Q: The target is the ribonuclease VapC from Actinomycetota: MTTAAQTRPVLVDTNVASYMLVRSGEQRALWSEHLLGRVLVIAVQTRVELLALPLTNNWGERKANRLVETLEGLPVVPVDVEVQQRYVALSAWGRRTGHAIGQPAQVADRWIAATALAHDLELATQDGHFDGIPDLKRLPAV

The starting binder is an antibody Fv: VH: EVKLEESGGGLVQPGGSMKLSCAASGFSFSSFLMDWVRQSPEKGLEWVAEIKFKSLNYATNYAESVKGRFTISRDDSRSVVYLQMNNLKPEDTGIYYCTGLRFRYWGQGTTLTVSS VL: DIVLTQSPASLAVSLGQRATISCRASESLEYDGENELNWFQQKAGQPPKFLIYAASQLFSGVPARFSGSGSGTDFSLIIHPVEEDDTAVYFCQQGLSTPLTFGGGTKLEIK

Structure prediction before any mutation:
């Protein structure tokens, strides 16, 4: 019996993280309420995608710096050996079964799913590409 | 449990057309590509067509023997895959199977007979 | 197109003995350290049933008396011990490239 395991982190994908950290409006409010009281973590892939936003969208310095500061406070799950093994297994499984997660274009989502699987984390996402992956724990979408 | 149920087979004259349907349940249909496979005494098991999913714009591939004559399509909201078969030839005769998860699951098949 | 040649075309095996079915591919089926060769069982009046993937991996629910081996271009399906329920046609299939292709089948009969 573990007392520290009562608060399990939720892995948020890039879209959900973007709604909560960058964008505004109805989606931000819905996801903020849905995840209330949970500890949030992101995959390395998600961190990199979010850090690229100021550069790809030509943000002003103040907005870019605020995002970087926010991300410094958000825990990142590293790409350890188990994450790498899960990624390889997902790639093979997806190709063999014809699942979308196995497609070359789905590298980003495959890293995110592998991170969730390797650490037994619930994944918060609205993306259907994660549906039907064995053992992947999903939070209900909003 | 995965279930696949084909329908729409029957007898048709050469040059005719037929549309097959496959109702799918028990898996995340929209996340997987779907295949049609046919079987005849003369050619055995023959892969016919595949259709991918929304993120690849439902891209399709066909066996050379059916290209230009057959069209695979899908309706993700109804979990159905279709095979429209035009300009049918006697060599298209066989049992047509709908398959999921790249041949891991098969329907019972529906029989197409192309004969005058 | 990748051609799969199965041998023998048919065999009869006594109950409890070993059946060995061969499949030879016209080119290597190796991709990224994995062989893209599957095996299927088809009983009379039924659709094919998935048995083995990646040359040697058993699909869920398949009895351990089924096994697969081989690499590159030469593969085998082994059934040991053979039971009466194993009367069927067995097919190999390559998953490496489209058009995806099947072997011609091997009929197994139990004496």
């Amino acid at each position: 019996m573990t007392t520290a395991a009562q608060t399990r982190p939720v892995l948020v994908d890039t879209n959900v993280a973007s709604y909560m950290l960058v964008r505004s409006g109805e989606q931000r409010a819905l996801w903020s309420e849905h995840l209330l009281g949970r500890v949030l973590v992101i995959a390395v892939q998600t961190r990199v995608e979010l850090l690229a936003l100021p550069l790809t969208n030509n943000w002003g310095e103040r907005k870019a710096n605020r995002l970087v500061e926010t991300l410094e406070g958000l825990p990142v799950v590293p790409v350890d050996v188990e994450v790498q093994q899960r990624y390889v297994a997902l790639s093979a499984w997806g190709r063999r079964t014809g699942h979308a997660i196995g497609q070359p274009a789905q590298v980003a989502d495959r890293w995110i799913a592998a991170t969730a699987l390797a650490h037994d984390l619930e994944l918060a996402t609205q993306d259907g590409h994660f549906d039907g992956i064995p053992d992947l724990k999903r939070l209900p979408a909003v | 449990e995965v279930k696949l149920e084909e329908s729409g087979g029957g007898l048709v004259q050469p040059g005719g057309s037929m549309k097959l349907s496959c109702a799918a349940s028990g898996f995340s249909f929209s996340s997987f590509l779907m295949d049609w496979v046919r079987q005849s005494p003369e050619k055995g098991l023959e892969w016919v067509a595949e259709i991918k999913f929304k993120s690849l714009n439902y891209a399709t591939n066909y066996a050379e023997s059916v290209k230009g004559r057959f069209t695979i399509s899908r309706d993700d909201s109804r979990s159905v895959v279709y095979l429209q078969m035009n300009n049918l030839k006697p060599e298209d005769t066989g049992i047509y199977y709908c398959t999921g998860l790249r041949f891991r699951y098969w329907g019972q098949g529906t029989t197409l007979t192309v004969s005058s | 197109d990748i051609v799969l040649t199965q041998s023998p075309a048919s065999l009869a095996v006594s109950l409890g003995q070993r059946a060995t079915i061969s499949c030879r591919a016209s080119e290597s089926l190796e991709y990224d350290g994995e062989n893209e060769l599957n095996w299927f069982q088809q009983k009379a009046g039924q659709p094919p049933k998935f048995l083995i993937y990646a040359a040697s991996q058993l699909f869920s629910g398949v009895p351990a008396r089924f096994s697969g081996s081989g690499s590159g271009t030469d593969f085998s399906l082994i059934i040991h011990p053979v039971e009466e329920d194993d009367t069927a046609v067995y097919f190999c299939q390559q998953g490496l490239s489209t058009p995806l292709t099947f072997g011609g089948g091997t009929k197994l009969e139990i004496k």

Where do they meet?

A: The Fv sits on the target's helix and loop residues from Trp93 to Gln103, and on a second stretch from Gly128 to Gly132. Binder residues are marked VH or VL, unmarked residues are the target's, and numbering is sequential along each chain. All structures and outcomes here are computed predictions, unverified by measurement.

Q: The first mutant combines VH L101A, VH R104G and VL Y53S. Is there any binding penalty?

A: In CDR-H3, VH Leu101 and VH Arg104 lie against Thr97, and the arginine also hydrogen-bonds to the backbone of Arg96. Framework residue VL Tyr53 rests on Arg96. Yes, the predicted penalty is large, and the starting design remains the parent. The mutant cannot be placed reliably. Shrinking three side chains probably strips support from this patch, though their shares are unknown.

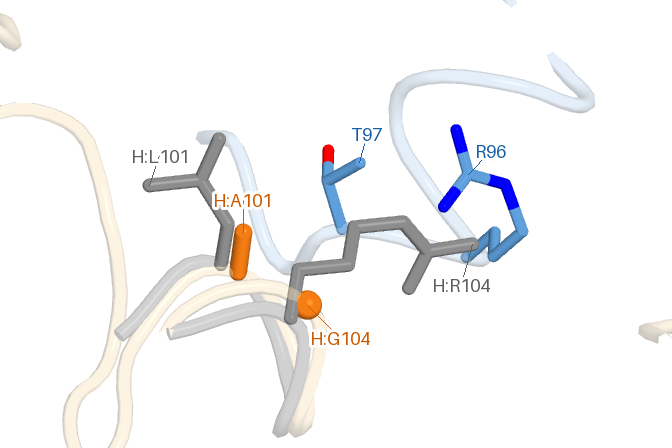
VH R104G and VH L101A near Arg96 and Thr97, with old side chains gray, new ones orange and target residues blue. Each close-up shows one of several predicted models, with close polar atoms joined by dashes; only those that persist from model to model count as bonds in the text.

Q: VL Glu36, in CDR-L1, forms a salt bridge with Arg95. Is VL E36Y a favourable change?

A: No, it is predicted to be strongly unfavourable, and it is dropped. No dependable binding arrangement emerges, which suggests that this particular parent relies on the charge pair.

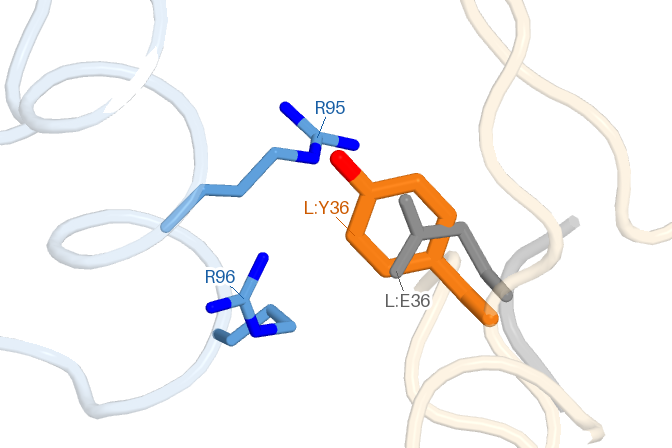
VL E36Y beside Arg95 and Arg96.

Q: VH Ser28, in CDR-H1, touches Asp131 and hydrogen-bonds to the Gly132 backbone. With VH S28A, is binding increased, decreased or unchanged?

A: Predicted binding is increased, and this mutant becomes the parent. Alanine keeps the Asp131 contact and gives up the hydrogen bond. The contacts do not explain the gain, although that bond may not repay the cost of taking a hydroxyl out of water.

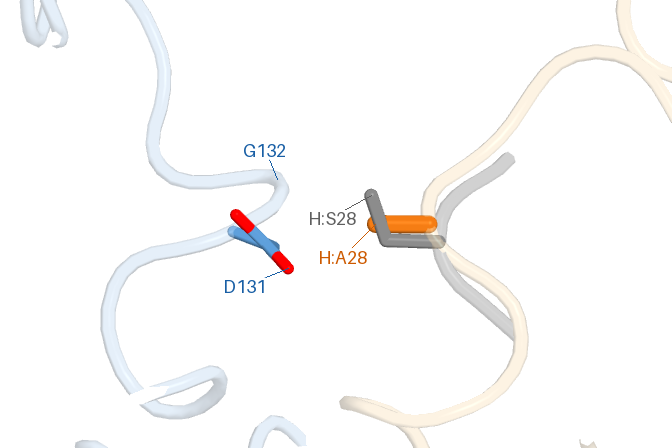
VH S28A beside Asp131 and Gly132.

Q: In this parent, VL Glu36 still pairs with Arg95. In what direction, if any, does VL E36Y move binding here?

A: Downward, in the prediction, so the parent stands. Tyrosine lies against Arg95 and hydrogen-bonds to it, but in this background those contacts apparently fall short of the salt bridge.

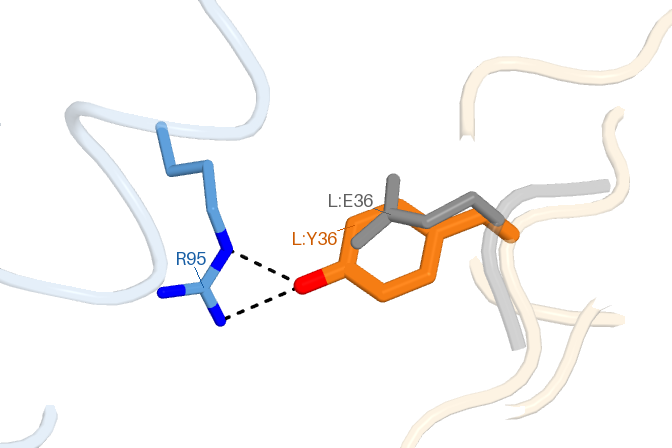
VL E36Y beside Arg95.

Q: VH Ser31 touches His99, shares a backbone hydrogen bond with Ala100, and bonds to the backbones of Gly128 and Asp131. Is VH S31N an improvement on the parent?

A: No, the two are predicted to be roughly equal, and serine stays. Asparagine preserves those interactions, reaches His129 and bonds to its backbone. Burying a larger polar group may cost about as much as the added contacts return.

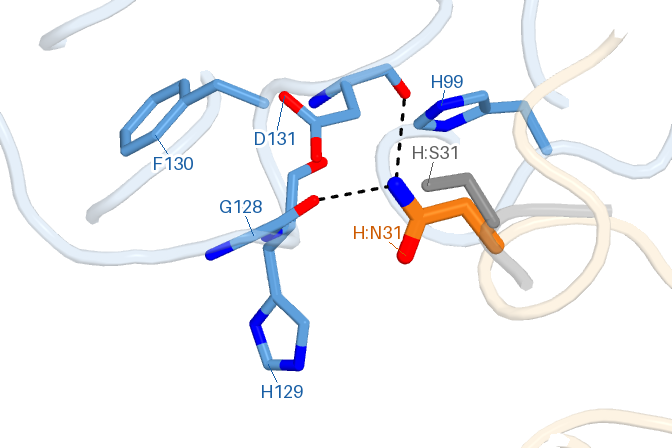
VH S31N among His99, Gly128, His129, Phe130 and Asp131.

Q: Does combining VH S31N, VH R104Q and VL L96V carry a penalty?

A: VH Ser31 has the contacts just described. VH Arg104 touches Arg96 and Thr97 and bonds to the Arg96 backbone, bringing two positive charges close together. VL Leu96, in CDR-L3, has no consistent contact. The prediction shows a bonus, and all three substitutions enter the parent.

VH Asn31 adds contact with His129, VH Gln104 only grazes Arg96 and Thr97, and the backbone of VL Val96 hydrogen-bonds to Arg95. VH Arg102 also gains a backbone-to-backbone bond with Thr97. Relief of charge repulsion may let the loops settle. Since VH S31N alone is neutral, the gain probably needs at least one of the other two.

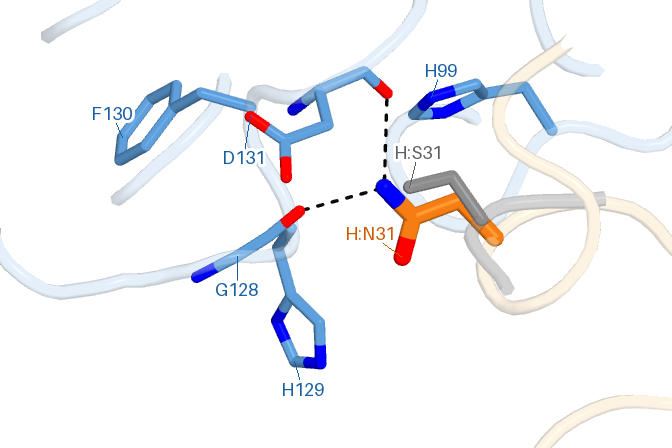
VH S31N with His99 and the stretch from Gly128 to Asp131.

Q: VL Gly95 just brushes Arg95. Is VL G95A favourable?

A: It is predicted to be neutral and is not kept. Alanine makes no lasting contact, and VL Glu34 loses its salt bridge with Arg96, hinting that this bridge contributes little here.

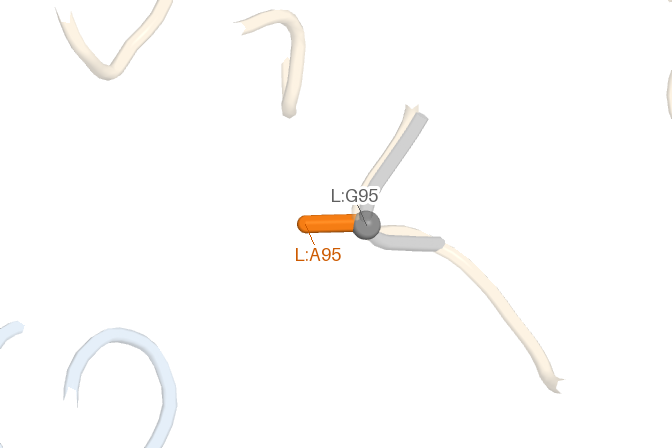
VL G95A, with no target residue near enough to be drawn.

Q: How would you classify the effect of VH A28S, VH R102Q and VL Y31Q together?

A: VH Ala28 touches Asp131, VH Arg102 lies along Arg96 and Thr97 with its backbone bond to the latter, and VL Tyr31 leans on Arg95. Predicted binding is sharply decreased, so the parent stays. The mutant's placement is too uncertain to read contacts from. It reverses a helpful substitution and replaces two large contacting side chains, and any of these could contribute.

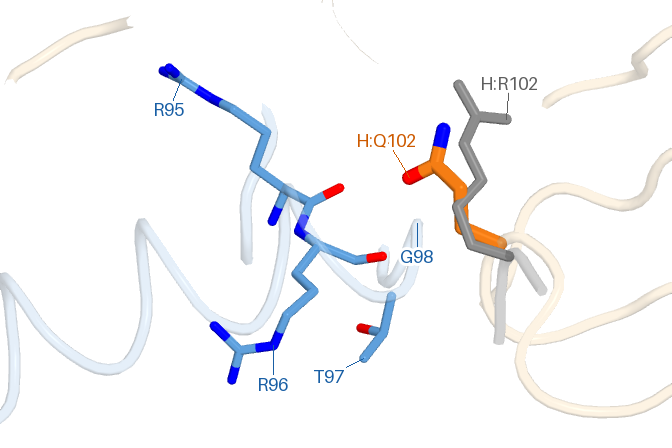
VH R102Q near Arg95, Arg96, Thr97 and Gly98.

Q: VH Leu56, in CDR-H2, rests against Gln103, and VL Glu36 pairs with Arg95. Which way, if any, do VH L56A and VL E36Y together move binding?

A: Upward, by prediction, and both pass into the parent. VH Ala56 scarcely reaches Gln103, while VL Tyr36 lies against both Arg95 and Arg96. An aromatic ring suits the flat charged group and long stem of arginine. Yet the same tyrosine hurts in two earlier parents, so either the intervening substitutions help accommodate it or VH L56A supplies the gain. Neither possibility is isolated.

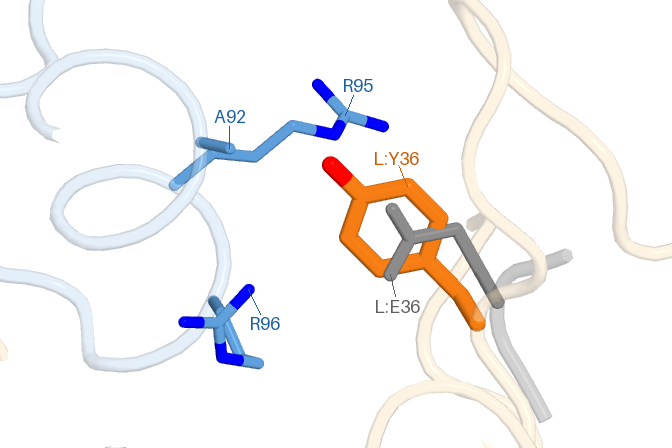
VL E36Y beside Ala92, Arg95 and Arg96.

Q: VH Phe32 nestles against Trp93, Thr97 and His99, while VH Ser55 skims Ala100 and Gln106. Does VH F32Y with VH S55N improve on the parent?

A: No, it is a predicted step backward and is set aside. Tyrosine keeps the ring contacts and adds a hydrogen bond to the Gly132 backbone. VH Asn55 stays peripheral, now also brushing His129. The contacts show no clear cause, though burying the hydroxyl could be costly.

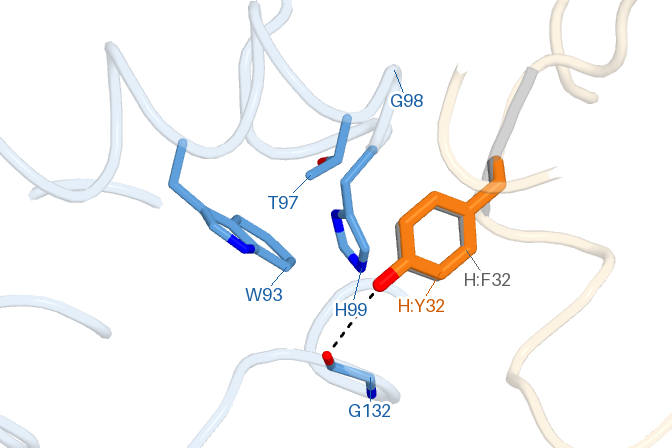
VH F32Y among Trp93, Thr97, Gly98, His99 and Gly132.

Q: Any penalty from VH N31T, VH F32N and VH R102E together?

A: VH Asn31 touches His99 and His129 and bonds to the target backbone, VH Phe32 sits by Trp93, Thr97 and His99, and VH Arg102 holds Arg96 and Thr97. Yes, a large penalty is predicted, and the parent is retained. There is no trustworthy pose to inspect. Losing the aromatic ring is a plausible cause, but the other substitutions may matter too.

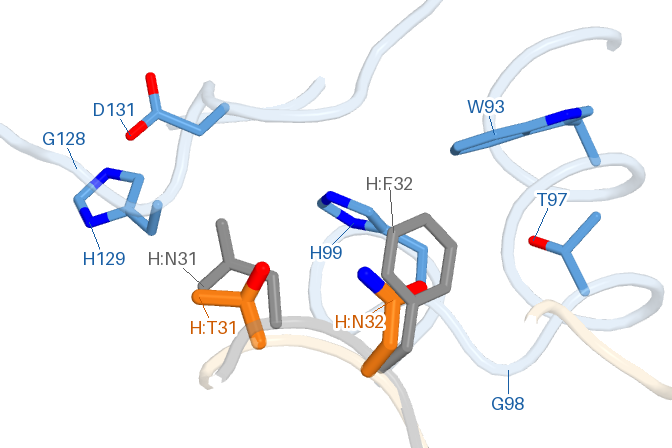
VH N31T and VH F32N laid onto the parent's pose, near Trp93, Thr97, His99, His129 and Asp131.

Q: Is the combination of VH F32Y, VH A56D and VH R102K favourable?

A: VH Phe32 and VH Arg102 have those same contacts, and VH Ala56 lightly touches Gln103. No, the prediction is strongly unfavourable, and nothing is carried forward. Tyrosine again bonds to the Gly132 backbone, aspartate hardly reaches Gln103, and lysine keeps the arginine's contacts while adding Gly98. However, VH Phe53 loses its packing against His99, as does VH Leu101 against Thr97. The substitutions may together disturb the fit of their neighbours.

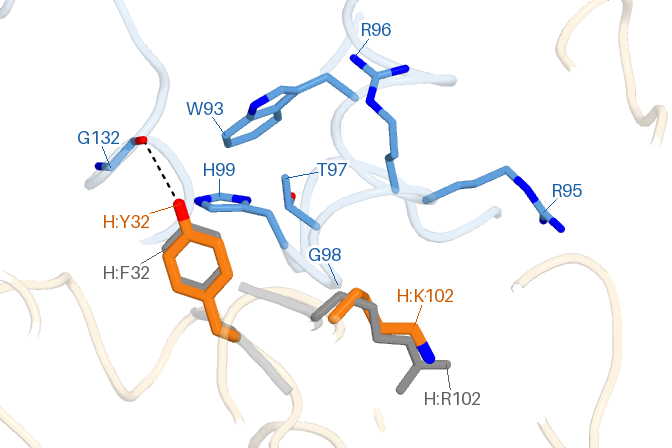
VH F32Y and VH R102K with Trp93, Gly132 and the stretch from Arg95 to His99.

Q: VH Leu101 sits against Thr97. Does VH L101M leave binding increased, decreased or unchanged?

A: Essentially unchanged in the model, so leucine stays. Methionine makes glancing contacts with Trp93, Arg96 and Thr97, perhaps trading one firm contact for several light ones.

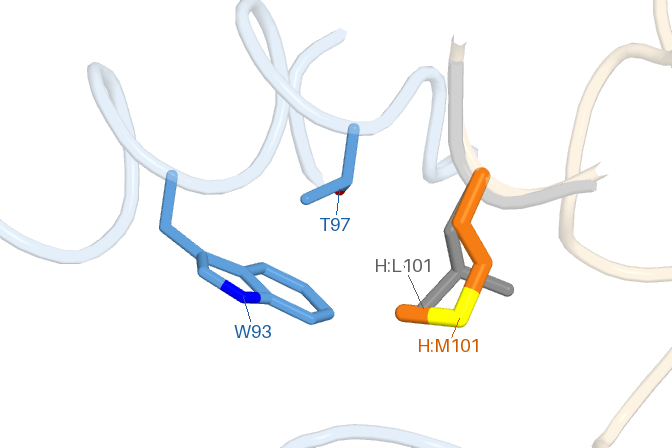
VH L101M beside Trp93 and Thr97.

Q: VL Tyr31 leans on Arg95. In what direction, if any, does VL Y31F move binding?

A: Predicted binding stays about where it is, and the parent keeps tyrosine. Phenylalanine also rests on Arg95, suggesting that the ring makes this contact and the hydroxyl is dispensable.

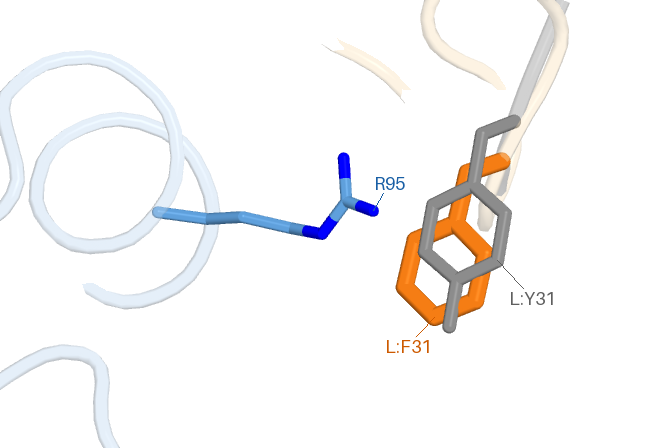
VL Y31F beside Arg95.

Q: Which design comes out best overall?

A: The one carrying VH S28A, VH S31N, VH L56A, VH R104Q, VL E36Y and VL L96V. It is predicted to bind far better than the start, with a confidently modelled interface. Its sequence is: VH: EVKLEESGGGLVQPGGSMKLSCAASGFAFSNFLMDWVRQSPEKGLEWVAEIKFKSANYATNYAESVKGRFTISRDDSRSVVYLQMNNLKPEDTGIYYCTGLRFQYWGQGTTLTVSS VL: DIVLTQSPASLAVSLGQRATISCRASESLEYDGENYLNWFQQKAGQPPKFLIYAASQLFSGVPARFSGSGSGTDFSLIIHPVEEDDTAVYFCQQGVSTPLTFGGGTKLEIK

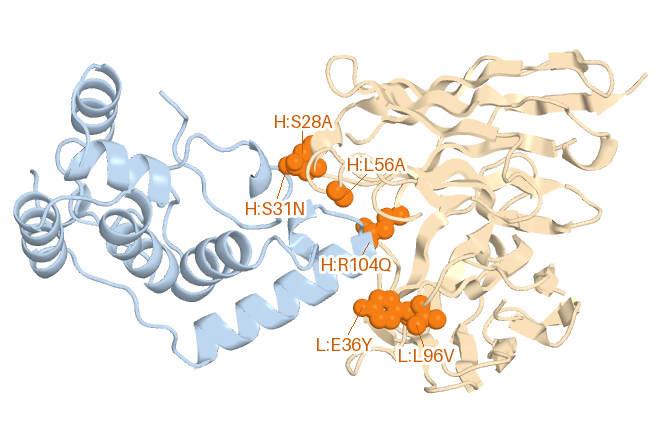
The whole final complex, with the target pale blue, the binder pale orange and side chains that differ from the start as orange spheres.

Q: What does this target want from a binder?

A: The predictions favour backbone hydrogen bonds surrounded by aromatic packing. VH Asn31, VH Leu33 and VH Arg102 pair with the backbones of Ala100, Gly98 and Thr97, respectively. VH Phe32 covers Trp93, Thr97 and His99, while VH Phe53 covers His99, Ala100 and Gln103. Alanine is preferred to serine at VH 28, serine or asparagine suits VH 31, and a hydrophobic leucine or methionine serves at VH 101.

Around Arg95 and Arg96, the favoured design places rings at VL 31, VL 36 and VL 53, with VL Glu34 supplying a countercharge. Tyrosine at VL 36 comes out ahead only alongside VH Ala56, in a parent that already has neutral VH Gln104 and VL Val96, so these are best kept together.

The predictions argue against shrinking several side chains around Arg96 and Thr97 at once. They also disfavour every mutant that replaces VH Phe32 or VH Arg102, although neither is changed alone. An added hydrogen bond is no assurance of better predicted binding here, and preserving the surrounding packing appears to matter more.